# Minibinder designs against hydrogenase maturation factor HypA

The target is hydrogenase maturation factor HypA from Ignavibacteria bacterium.

Target sequence: MHELSIAQEIINIVKTSLPDGHQKVKNVKIRVGKLSGVLSDSLKFCFESIIYQTELEGALLVIEEIPVQIKCNECNSISIIDDPFFQCKNCQSFDVQLISGKELEITEIELED

Starting binder sequence: QSRRIIIRILMKFEEPFYRPKDKGDPDDYEIIYRIRFTYQEGDDEPIEHEIDYTEEEYERFEEEGPAAIRLNALRRFPEVVRERRAQ

Predicted complex (target, then binder):
Amino acid sequence: MHELSIAQEIINIVKTSLPDGHQKVKNVKIRVGKLSGVLSDSLKFCFESIIYQTELEGALLVIEEIPVQIKCNECNSISIIDDPFFQCKNCQSFDVQLISGKELEITEIELED
Amino acid sequence: QSRRIIIRILMKFEEPFYRPKDKGDPDDYEIIYRIRFTYQEGDDEPIEHEIDYTEEEYERFEEEGPAAIRLNALRRFPEVVRERRAQ
Repeated sequence: MHELSIAQEIINIVKTSLPDGHQKVKNVKIRVGKLSGVLSDSLKFCFESIIYQTELEGALLVIEEIPVQIKCNECNSISIIDDPFFQCKNCQSFDVQLISGKELEITEIELED
Repeated sequence: QSRRIIIRILMKFEEPFYRPKDKGDPDDYEIIYRIRFTYQEGDDEPIEHEIDYTEEEYERFEEEGPAAIRLNALRRFPEVVRERRAQ
């Protein structure tokens, strides 16, 4: 459901972005953060299902998974976090701010005219 | 050979900022969370648009899930593009 809704919105944006509506869509590049709650394989499946037997059939959804990154307020270092503990890897402080990991963005649509 | 056209979209959360609710009361302000969209077709001039969320809206979307506010912004984007192209 969640991924289906997201795939539909991506497709709406792609269709709106076509200059005259007749270009072939080759690929759609998106960024999906590991904390977004979006499952990349599920999203890709939904996308492919929606475009099947439409004018968009054959378009490739290219997903870049974005790691969780924090910036430490104590030492200013940036850490990539792979576990549920948002702790600076340099100084072990918990006084950190999230700087990446929640992305859900379309970054590029490649067309063939 | 086919011509290649690239459409680039950037969606960025800006740092939240304070805005007065009432110009006559400097102690009554609100926090605004802003998403900025940039849309660019090829080498054309980029279209920019911003969406503001109140603290209450931001908190409500965060309760719905980590992607909820971004999904809300995505739903608004097609209309923004259509309006700008009509101008």

All structures and binding outcomes described here are computed predictions, not measurements.

Design 1. E83A, in helix 2 of the binder, is predicted to be neutral, and the starting design remains the parent. Neither Glu83 nor Ala83 makes a steady contact with the target, which is probably why the charge can be removed at no cost. Nearby, binder Pro78 loses contact with target Ile13 and binder Arg85 with target Ser17, without affecting the ranking.

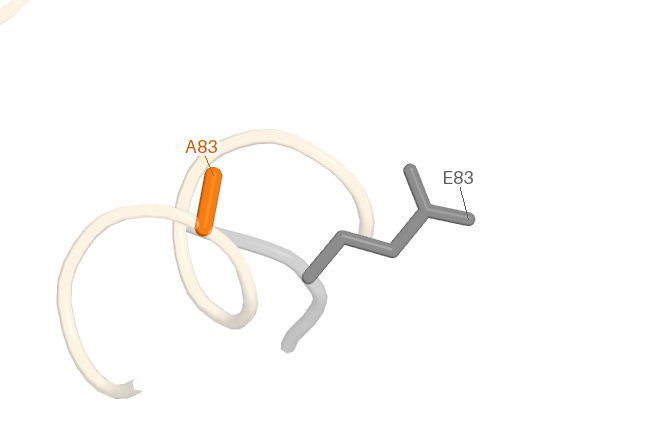
E83A, with no target residue near enough to be drawn; close-ups show the old side chain in gray, the new one in orange and target residues in blue. These views use one predicted model apiece and draw its polar contacts as dashes; some don't hold up in repeat predictions, and the text doesn't count them.

Design 2. R70V, also in helix 2, ranks far worse than the parent and is dropped. Binder Arg70 donates a hydrogen bond to the backbone of target Lys102 and lies along Lys102, Glu103 and Leu104. With valine, the binder cannot be placed reliably on the target. A short, branched hydrocarbon has neither the reach nor the donor group of arginine, so the likely cause is the loss of an anchor on this stretch of the target.

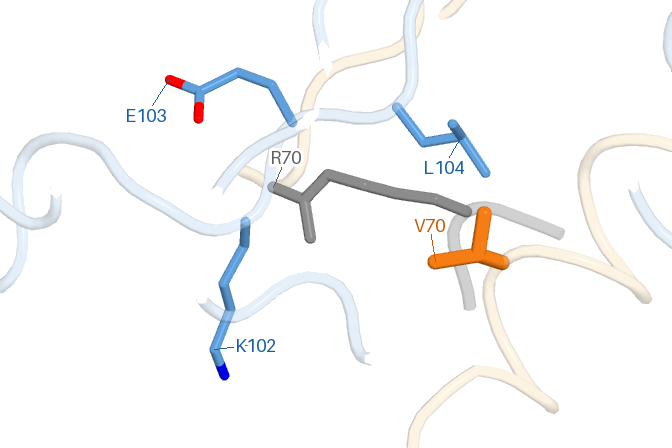
R70V with target Lys102, Glu103 and Leu104.

Design 3. I6H, in strand 1 of the binder, ranks about level with the parent, which is retained. Binder Ile6 rests against target Glu108 and Glu110, whereas His6 only grazes Glu108. The strand also adjusts: binder Ile9 switches its backbone hydrogen bond from target Thr107 to Ile106, and the hydrogen bonds from binder Ser2 and Arg3 to the target's C-terminus disappear. Since position 6 faces charged side chains, a hydrophobic residue may offer little advantage over a polar one.

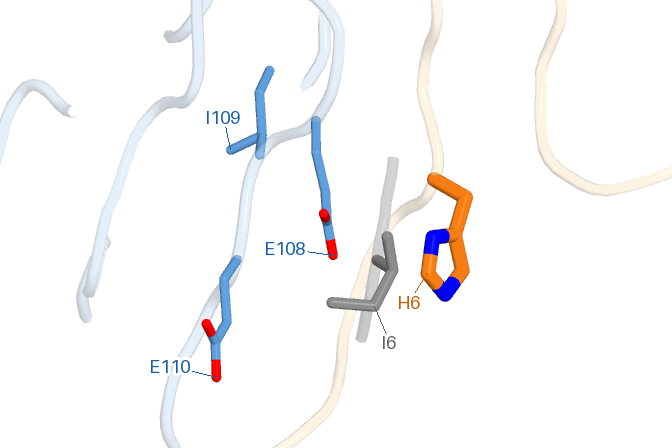
I6H with target Glu108, Ile109 and Glu110.

Design 4. R75K and P78I, both in helix 2, are together predicted to be beneficial, and this design becomes the parent. Binder Arg75 forms a salt bridge with target Glu9, which Lys75 gives up to lie against Ile13. Binder Pro78 touches Asn12, Ile13 and Thr16 of the same target helix, while Ile78 sits further along, on Thr16 and Ser17. The neighbors resettle too: binder Leu71 gains target Leu104, and binder Leu74 moves from Leu104 to Ile106. Isoleucine offers more nonpolar surface than proline and restores a backbone NH to the helix, either of which could help, but the two substitutions cannot be credited separately.

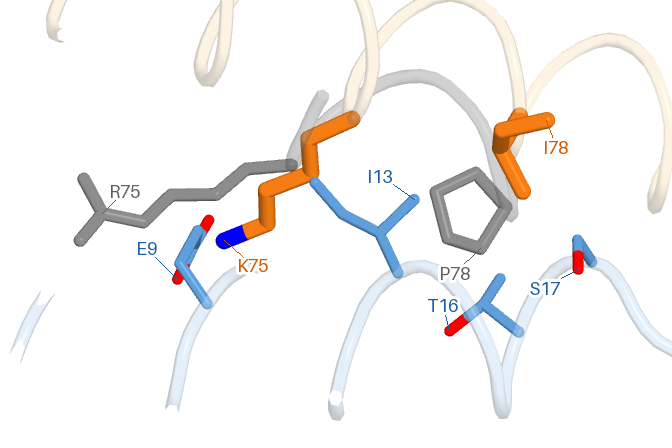
R75K and P78I, with the old binder laid onto the new pose, beside target Glu9, Ile13, Thr16 and Ser17.

Design 5. With I7N in strand 1, the design ranks far worse and is discarded. Binder Ile7 pairs with target Ile109 through a backbone hydrogen bond, part of the ladder joining strand 1 to the target's C-terminal strand. The asparagine variant has no dependable predicted binding mode. Asparagine has the same backbone groups, so the side chain is presumably responsible: it favors strands less than isoleucine and puts a polar amide near the nonpolar Ile109 and Leu111 of the target.

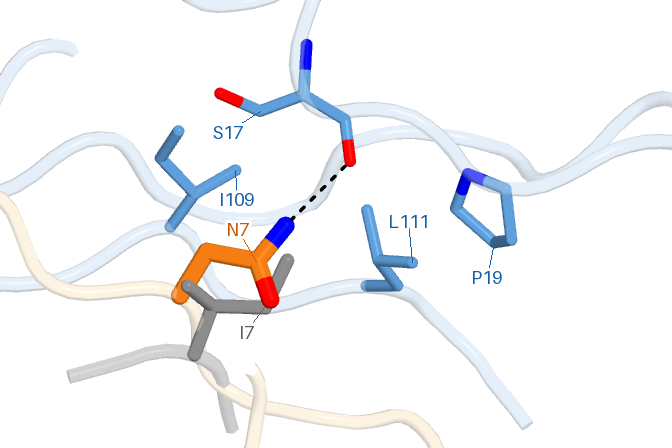
I7N with target Ser17, Pro19, Ile109 and Leu111.

Design 6. E41P, in strand 3 of the binder, is predicted to be deleterious, so design 4 stays the parent. Binder Glu41 leans on target Pro19, in the loop just after the target helix, and Pro41 has no lasting contact with the target. Binder Tyr39 picks up a contact with target Ser17, but this does not compensate. Besides lacking the reach of glutamate, proline has no backbone NH and may disturb the binder's own sheet.

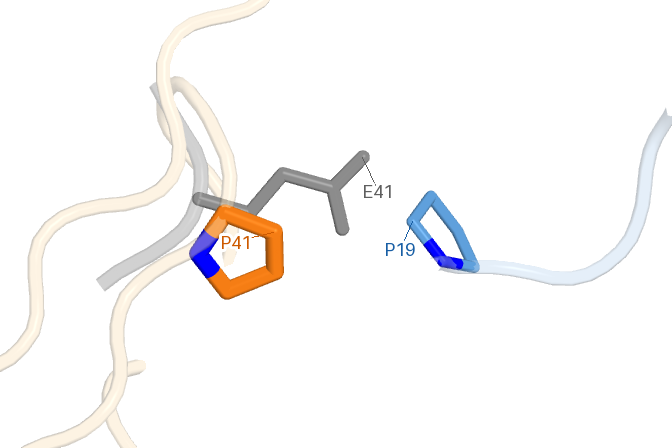
E41P with target Pro19.

Design 7. R4Y, at the start of strand 1, ranks far below the parent and is not kept. Binder Arg4 lies against target Glu110 and forms a salt bridge with it. With Tyr4, no trustworthy placement of the binder emerges. This face of the target strand is acidic, carrying Glu108, Glu110 and Glu112, so a flexible, positive side chain plausibly suits it much better than an uncharged aromatic ring.

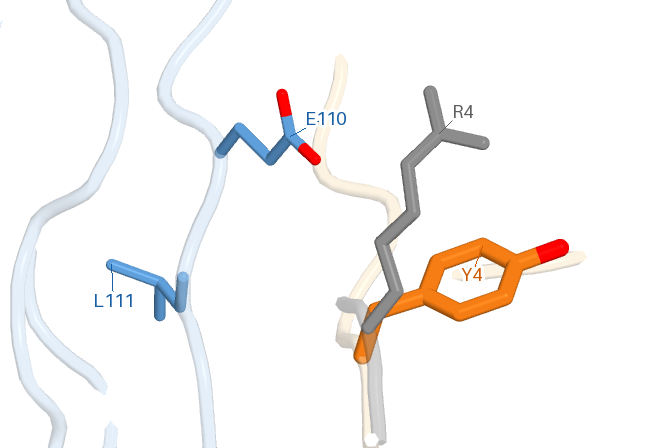
R4Y, with the variant laid onto the earlier design's pose, beside target Glu110 and Leu111.

Design 8. M11T, further along strand 1, ranks better and is carried forward as the new parent. Binder Met11 touches target Glu105, while Thr11 makes no steady contact in this model. The strand pairing is rearranged, with binder Arg3, Ile5 and Ile7 losing their backbone hydrogen bonds to target Asp113, Leu111 and Ile109. Binder Ser2 now hydrogen-bonds to target Glu110, and binder Arg3 to target Gln23. These contacts do not clearly explain the gain, although threonine's preference for strands may help the binder's own structure.

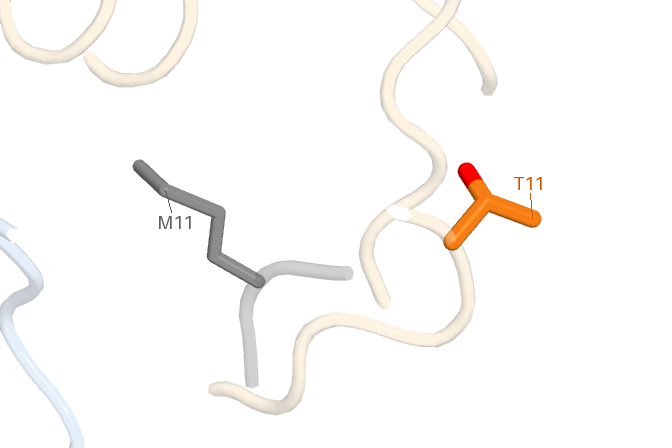
M11T, with the old binder laid onto the new pose and no target residue near enough to be drawn.

Design 9. The pair E41D, in strand 3, and L71Y, in helix 2, is predicted to be strongly deleterious, and neither is kept. Binder Asp41, shorter than the glutamate it replaces, only brushes target Pro19. Binder Leu71 sits among target Ile6, Glu9 and Leu104, and Tyr71 keeps Ile6 and Leu104 but loses Glu9. A large ring with a hydroxyl may fit this mostly aliphatic site poorly, and the weaker contact with Pro19 may also matter. Their shares of the loss are unknown.

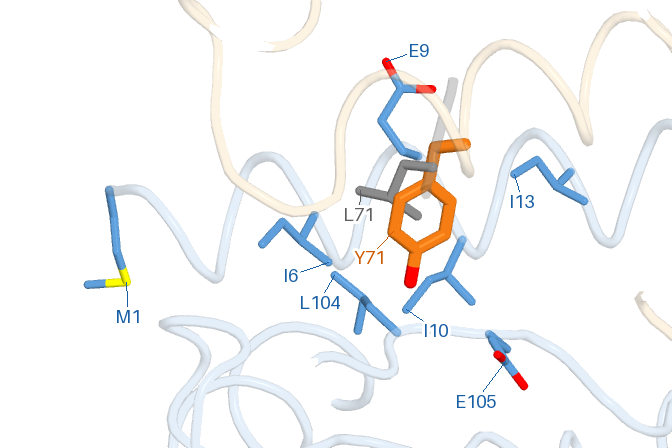
L71Y with target Met1, Ile6, Glu9, Ile10, Ile13, Leu104 and Glu105.

Design 10. A67G, early in helix 2, makes no real difference to the ranking, and design 8 remains the parent. Binder Ala67 has only glancing contact with target Met1, Ser36, Val38 and Leu104, and Gly67 remains in faint contact with Ser36 and Leu104. The methyl group therefore seems to contribute little. The binder shifts, with its Ser2 moving from target Glu110 to Glu112 and its Arg3 from target Gln23 to Asp113, so the two arrangements of the N-terminus may be similarly acceptable.

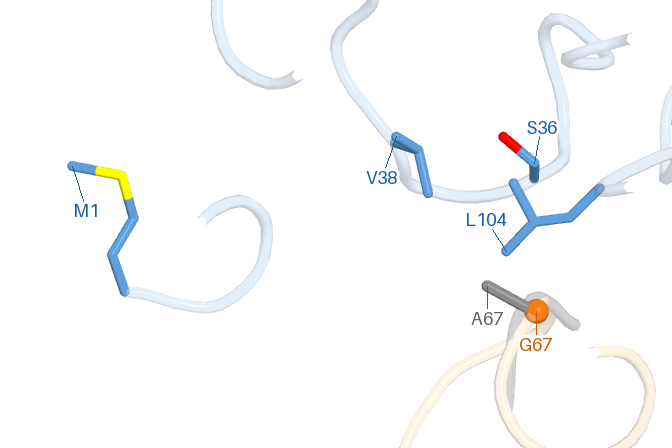
A67G with target Met1, Ser36, Val38 and Leu104.

Design 11. I78P and V80I, both in helix 2, together rank worse and are dropped. In the parent, binder Ile78 covers target Ile13, Thr16 and Ser17. Restoring proline trades Ser17 for Asn12, and the binder shifts on the target. Position 80 has no steady target contact as either valine or isoleucine. That makes Pro78 the likelier cause, in keeping with design 4, though an effect of Ile80 within the binder is not excluded.

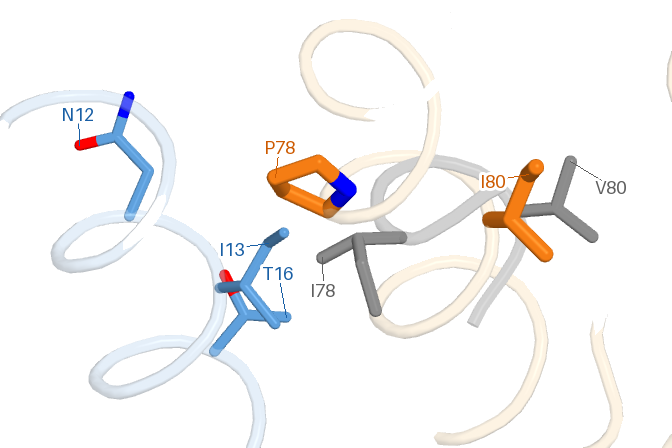
I78P and V80I, with the old binder laid onto the new pose, beside target Asn12, Ile13 and Thr16.

Design 12. I78Y, on its own, is predicted to be deleterious, leaving the parent unchanged. Binder Tyr78 contacts target Asn12 and Ile13 but gives up the Thr16 and Ser17 contacts of isoleucine, and the binder changes position. Both proline and tyrosine thus reach toward Asn12 and miss Ser17. This suggests that the end of the target helix is best matched by a medium-sized aliphatic side chain, and that extra bulk does not help.

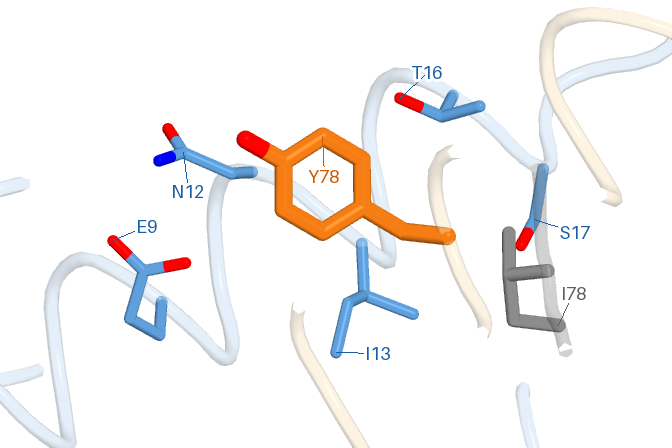
I78Y with target Glu9, Asn12, Ile13, Thr16 and Ser17.

Design 13. Combining R3Q, in the N-terminal loop, with I9H, in strand 1, gives a design that ranks far worse and is set aside. Binder Gln3 keeps the hydrogen bonds of Arg3 to target Gln23 and the Leu111 backbone. Binder Ile9 rests on target Glu105 in this parent, whereas His9 lies against Ile13 and Ile106, bonds to the Ile106 backbone and hydrogen-bonds to Glu9. The binder moves, and its Lys12 loses a salt bridge to target Glu103. Partly burying a polar ring among isoleucines could cost more than the new bonds return, but the charge lost at position 3 may also contribute.

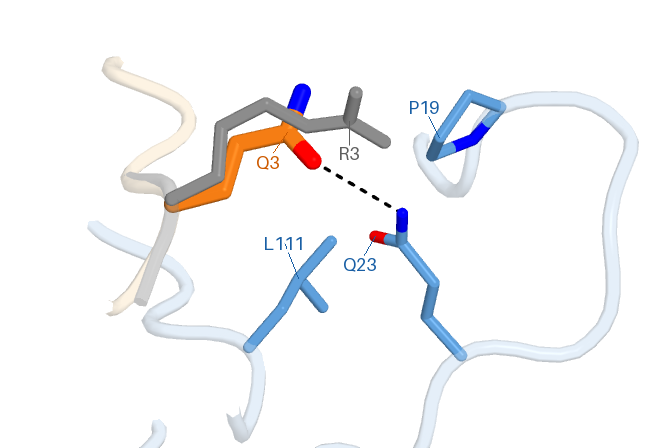
R3Q with target Pro19, Gln23 and Leu111.

Design 14. E15L, in a loop of the binder, is predicted to be beneficial, and the design becomes the parent. Neither Glu15 nor Leu15 makes steady contact with the target, so the effect appears indirect. The N-terminal pairing seen in the starting design returns: binder Ser2 hydrogen-bonds to target Glu112, and binder Arg3 and Ile5 make backbone bonds to target Asp113 and Leu111. Similar shifts occur in designs that rank no better, so this alone does not explain the gain. Removing a negative charge may help against an acidic target surface.

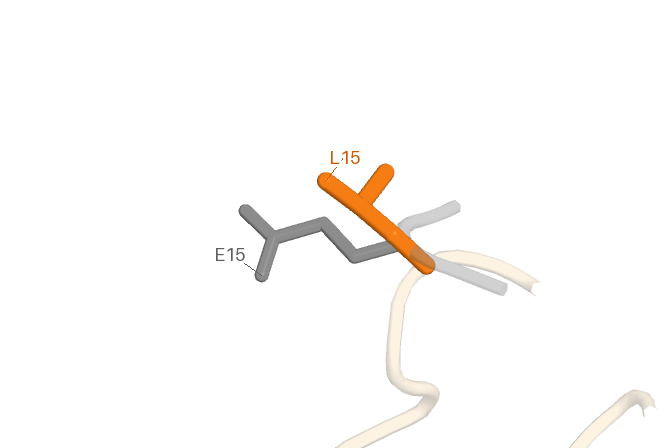
E15L, with no target residue near enough to be drawn.

Design 15. T11V, in strand 1, and A67S, in helix 2, rank worse as a pair and are not carried forward. In this parent binder Thr11 touches target Glu105, and Val11 does the same. Binder Ser67 presses against target Leu104, which Ala67 only skims, and the adjacent binder Pro66 loses target Lys102. The pair removes a hydroxyl next to a glutamate and adds one next to a leucine. Either change could be unfavorable, and this design does not separate them.

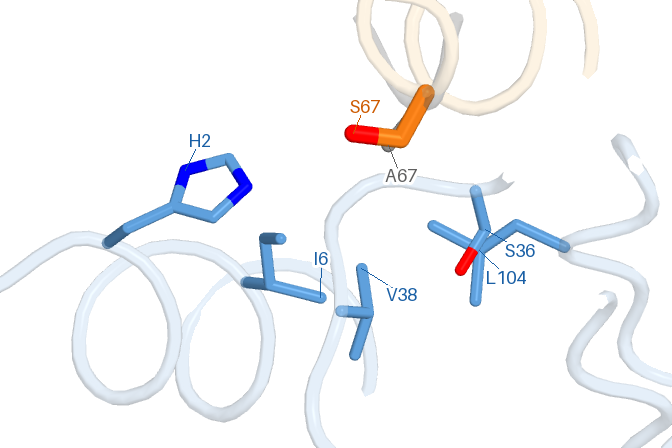
A67S with target His2, Ile6, Ser36, Val38 and Leu104.

Design 16. S2Y, in the N-terminal loop, together with I7T, in strand 1, is predicted to be strongly deleterious, and design 14 remains the parent. Binder Ser2 hydrogen-bonds to target Glu112, and binder Ile7 meets target Ile109 through both backbone bonding and packing. The variant cannot be positioned with any confidence. Threonine suits strands well, so if position 7 is responsible, as design 5 would suggest, the loss of nonpolar bulk is the likelier reason. The large Tyr2 could also play a part.

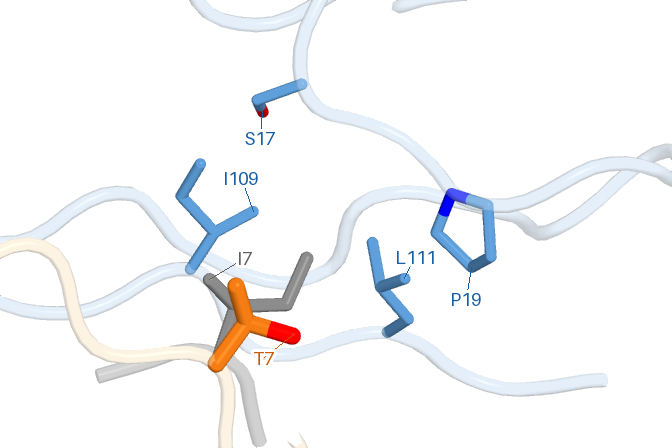
I7T, with the variant laid onto the earlier design's pose, beside target Ser17, Pro19, Ile109 and Leu111.

Design 17. R70H, in helix 2, ranks worse than the parent and is dropped. Binder His70 preserves the hydrogen bond from Arg70 to the backbone of target Lys102, but its packing moves from Lys102 and Glu103 to Glu103 and Leu104. Elsewhere, binder Ile7 loses its side-chain contact with target Ile109. The penalty is milder than for valine in design 2, although the parents differ. A plausible reading is that the hydrogen bond matters, and that arginine's length and positive charge beside Glu103 add to it.

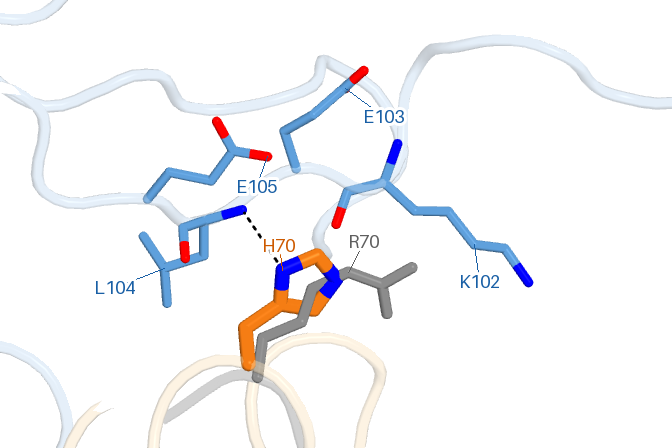
R70H with target Lys102, Glu103, Leu104 and Glu105.

Design 18. S2D, in the N-terminal loop, is predicted to be neutral, and the parent stands. Binder Asp2 makes no steady target contact, giving up the hydrogen bond and packing between Ser2 and target Glu112, as might be expected for like charges. The Ser2 contact therefore appears dispensable. This points further toward I7T in design 16, although tyrosine at position 2 is never tested alone.

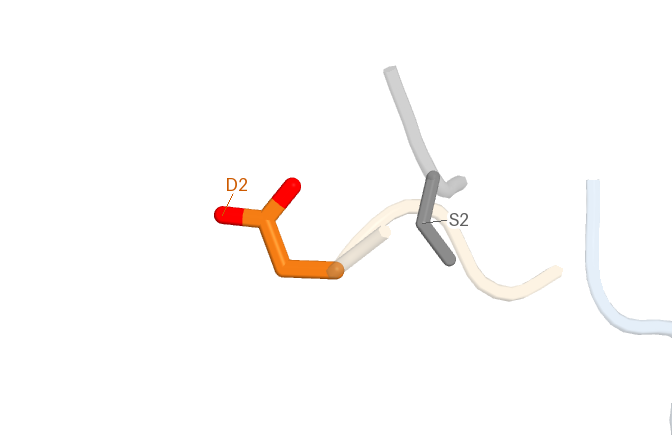
S2D, with the old binder laid onto the new pose and no target residue near enough to be drawn.

The best design overall is design 14, which carries M11T, E15L, R75K and P78I. It ranks far better than the starting design, and its interface is predicted with confidence.

Final binder sequence: QSRRIIIRILTKFELPFYRPKDKGDPDDYEIIYRIRFTYQEGDDEPIEHEIDYTEEEYERFEEEGPAAIRLNALKRFIEVVRERRAQ

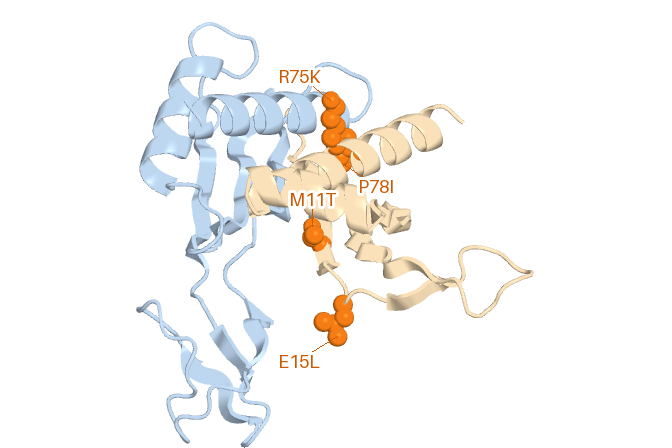
The final complex, with the target in pale blue, the binder in pale orange and the side chains that differ from the start as orange spheres.

The predictions favor a binder that pairs a strand with the target's C-terminal strand and lays a helix against the neighboring target helix. Along strand 1, binder Ile5, Ile7 and Ile9 make backbone bonds to target Leu111, Ile109 and Thr107 and pack against Leu111, Ile109 and Ile106. Hydrophobic side chains look best here, most clearly at position 7. On the acidic face, binder position 4 favors arginine for its salt bridge with target Glu110, and position 11 favors threonine over methionine.

In helix 2, the predictions favor a long, positive hydrogen-bond donor at binder position 70, with arginine reaching the backbone of target Lys102. The best design has aliphatic residues at 71, 74 and 78, which together cover target Ile6, Leu104, Ile106, Ile13, Thr16 and Ser17, and its Lys75 manages without a salt bridge to target Glu9. Binder Glu41 supports the rim at target Pro19, and away from the interface leucine is preferred to glutamate at binder position 15.

Binder positions 2, 6, 67 and 83 each tolerate the single substitution tried. The predictions argue against tyrosine at 4 or 78, asparagine at 7, proline at 41, and valine or histidine at 70. Threonine at 7, histidine at 9, tyrosine at 71 and proline at 78 also look best avoided, though the evidence for each comes from paired substitutions.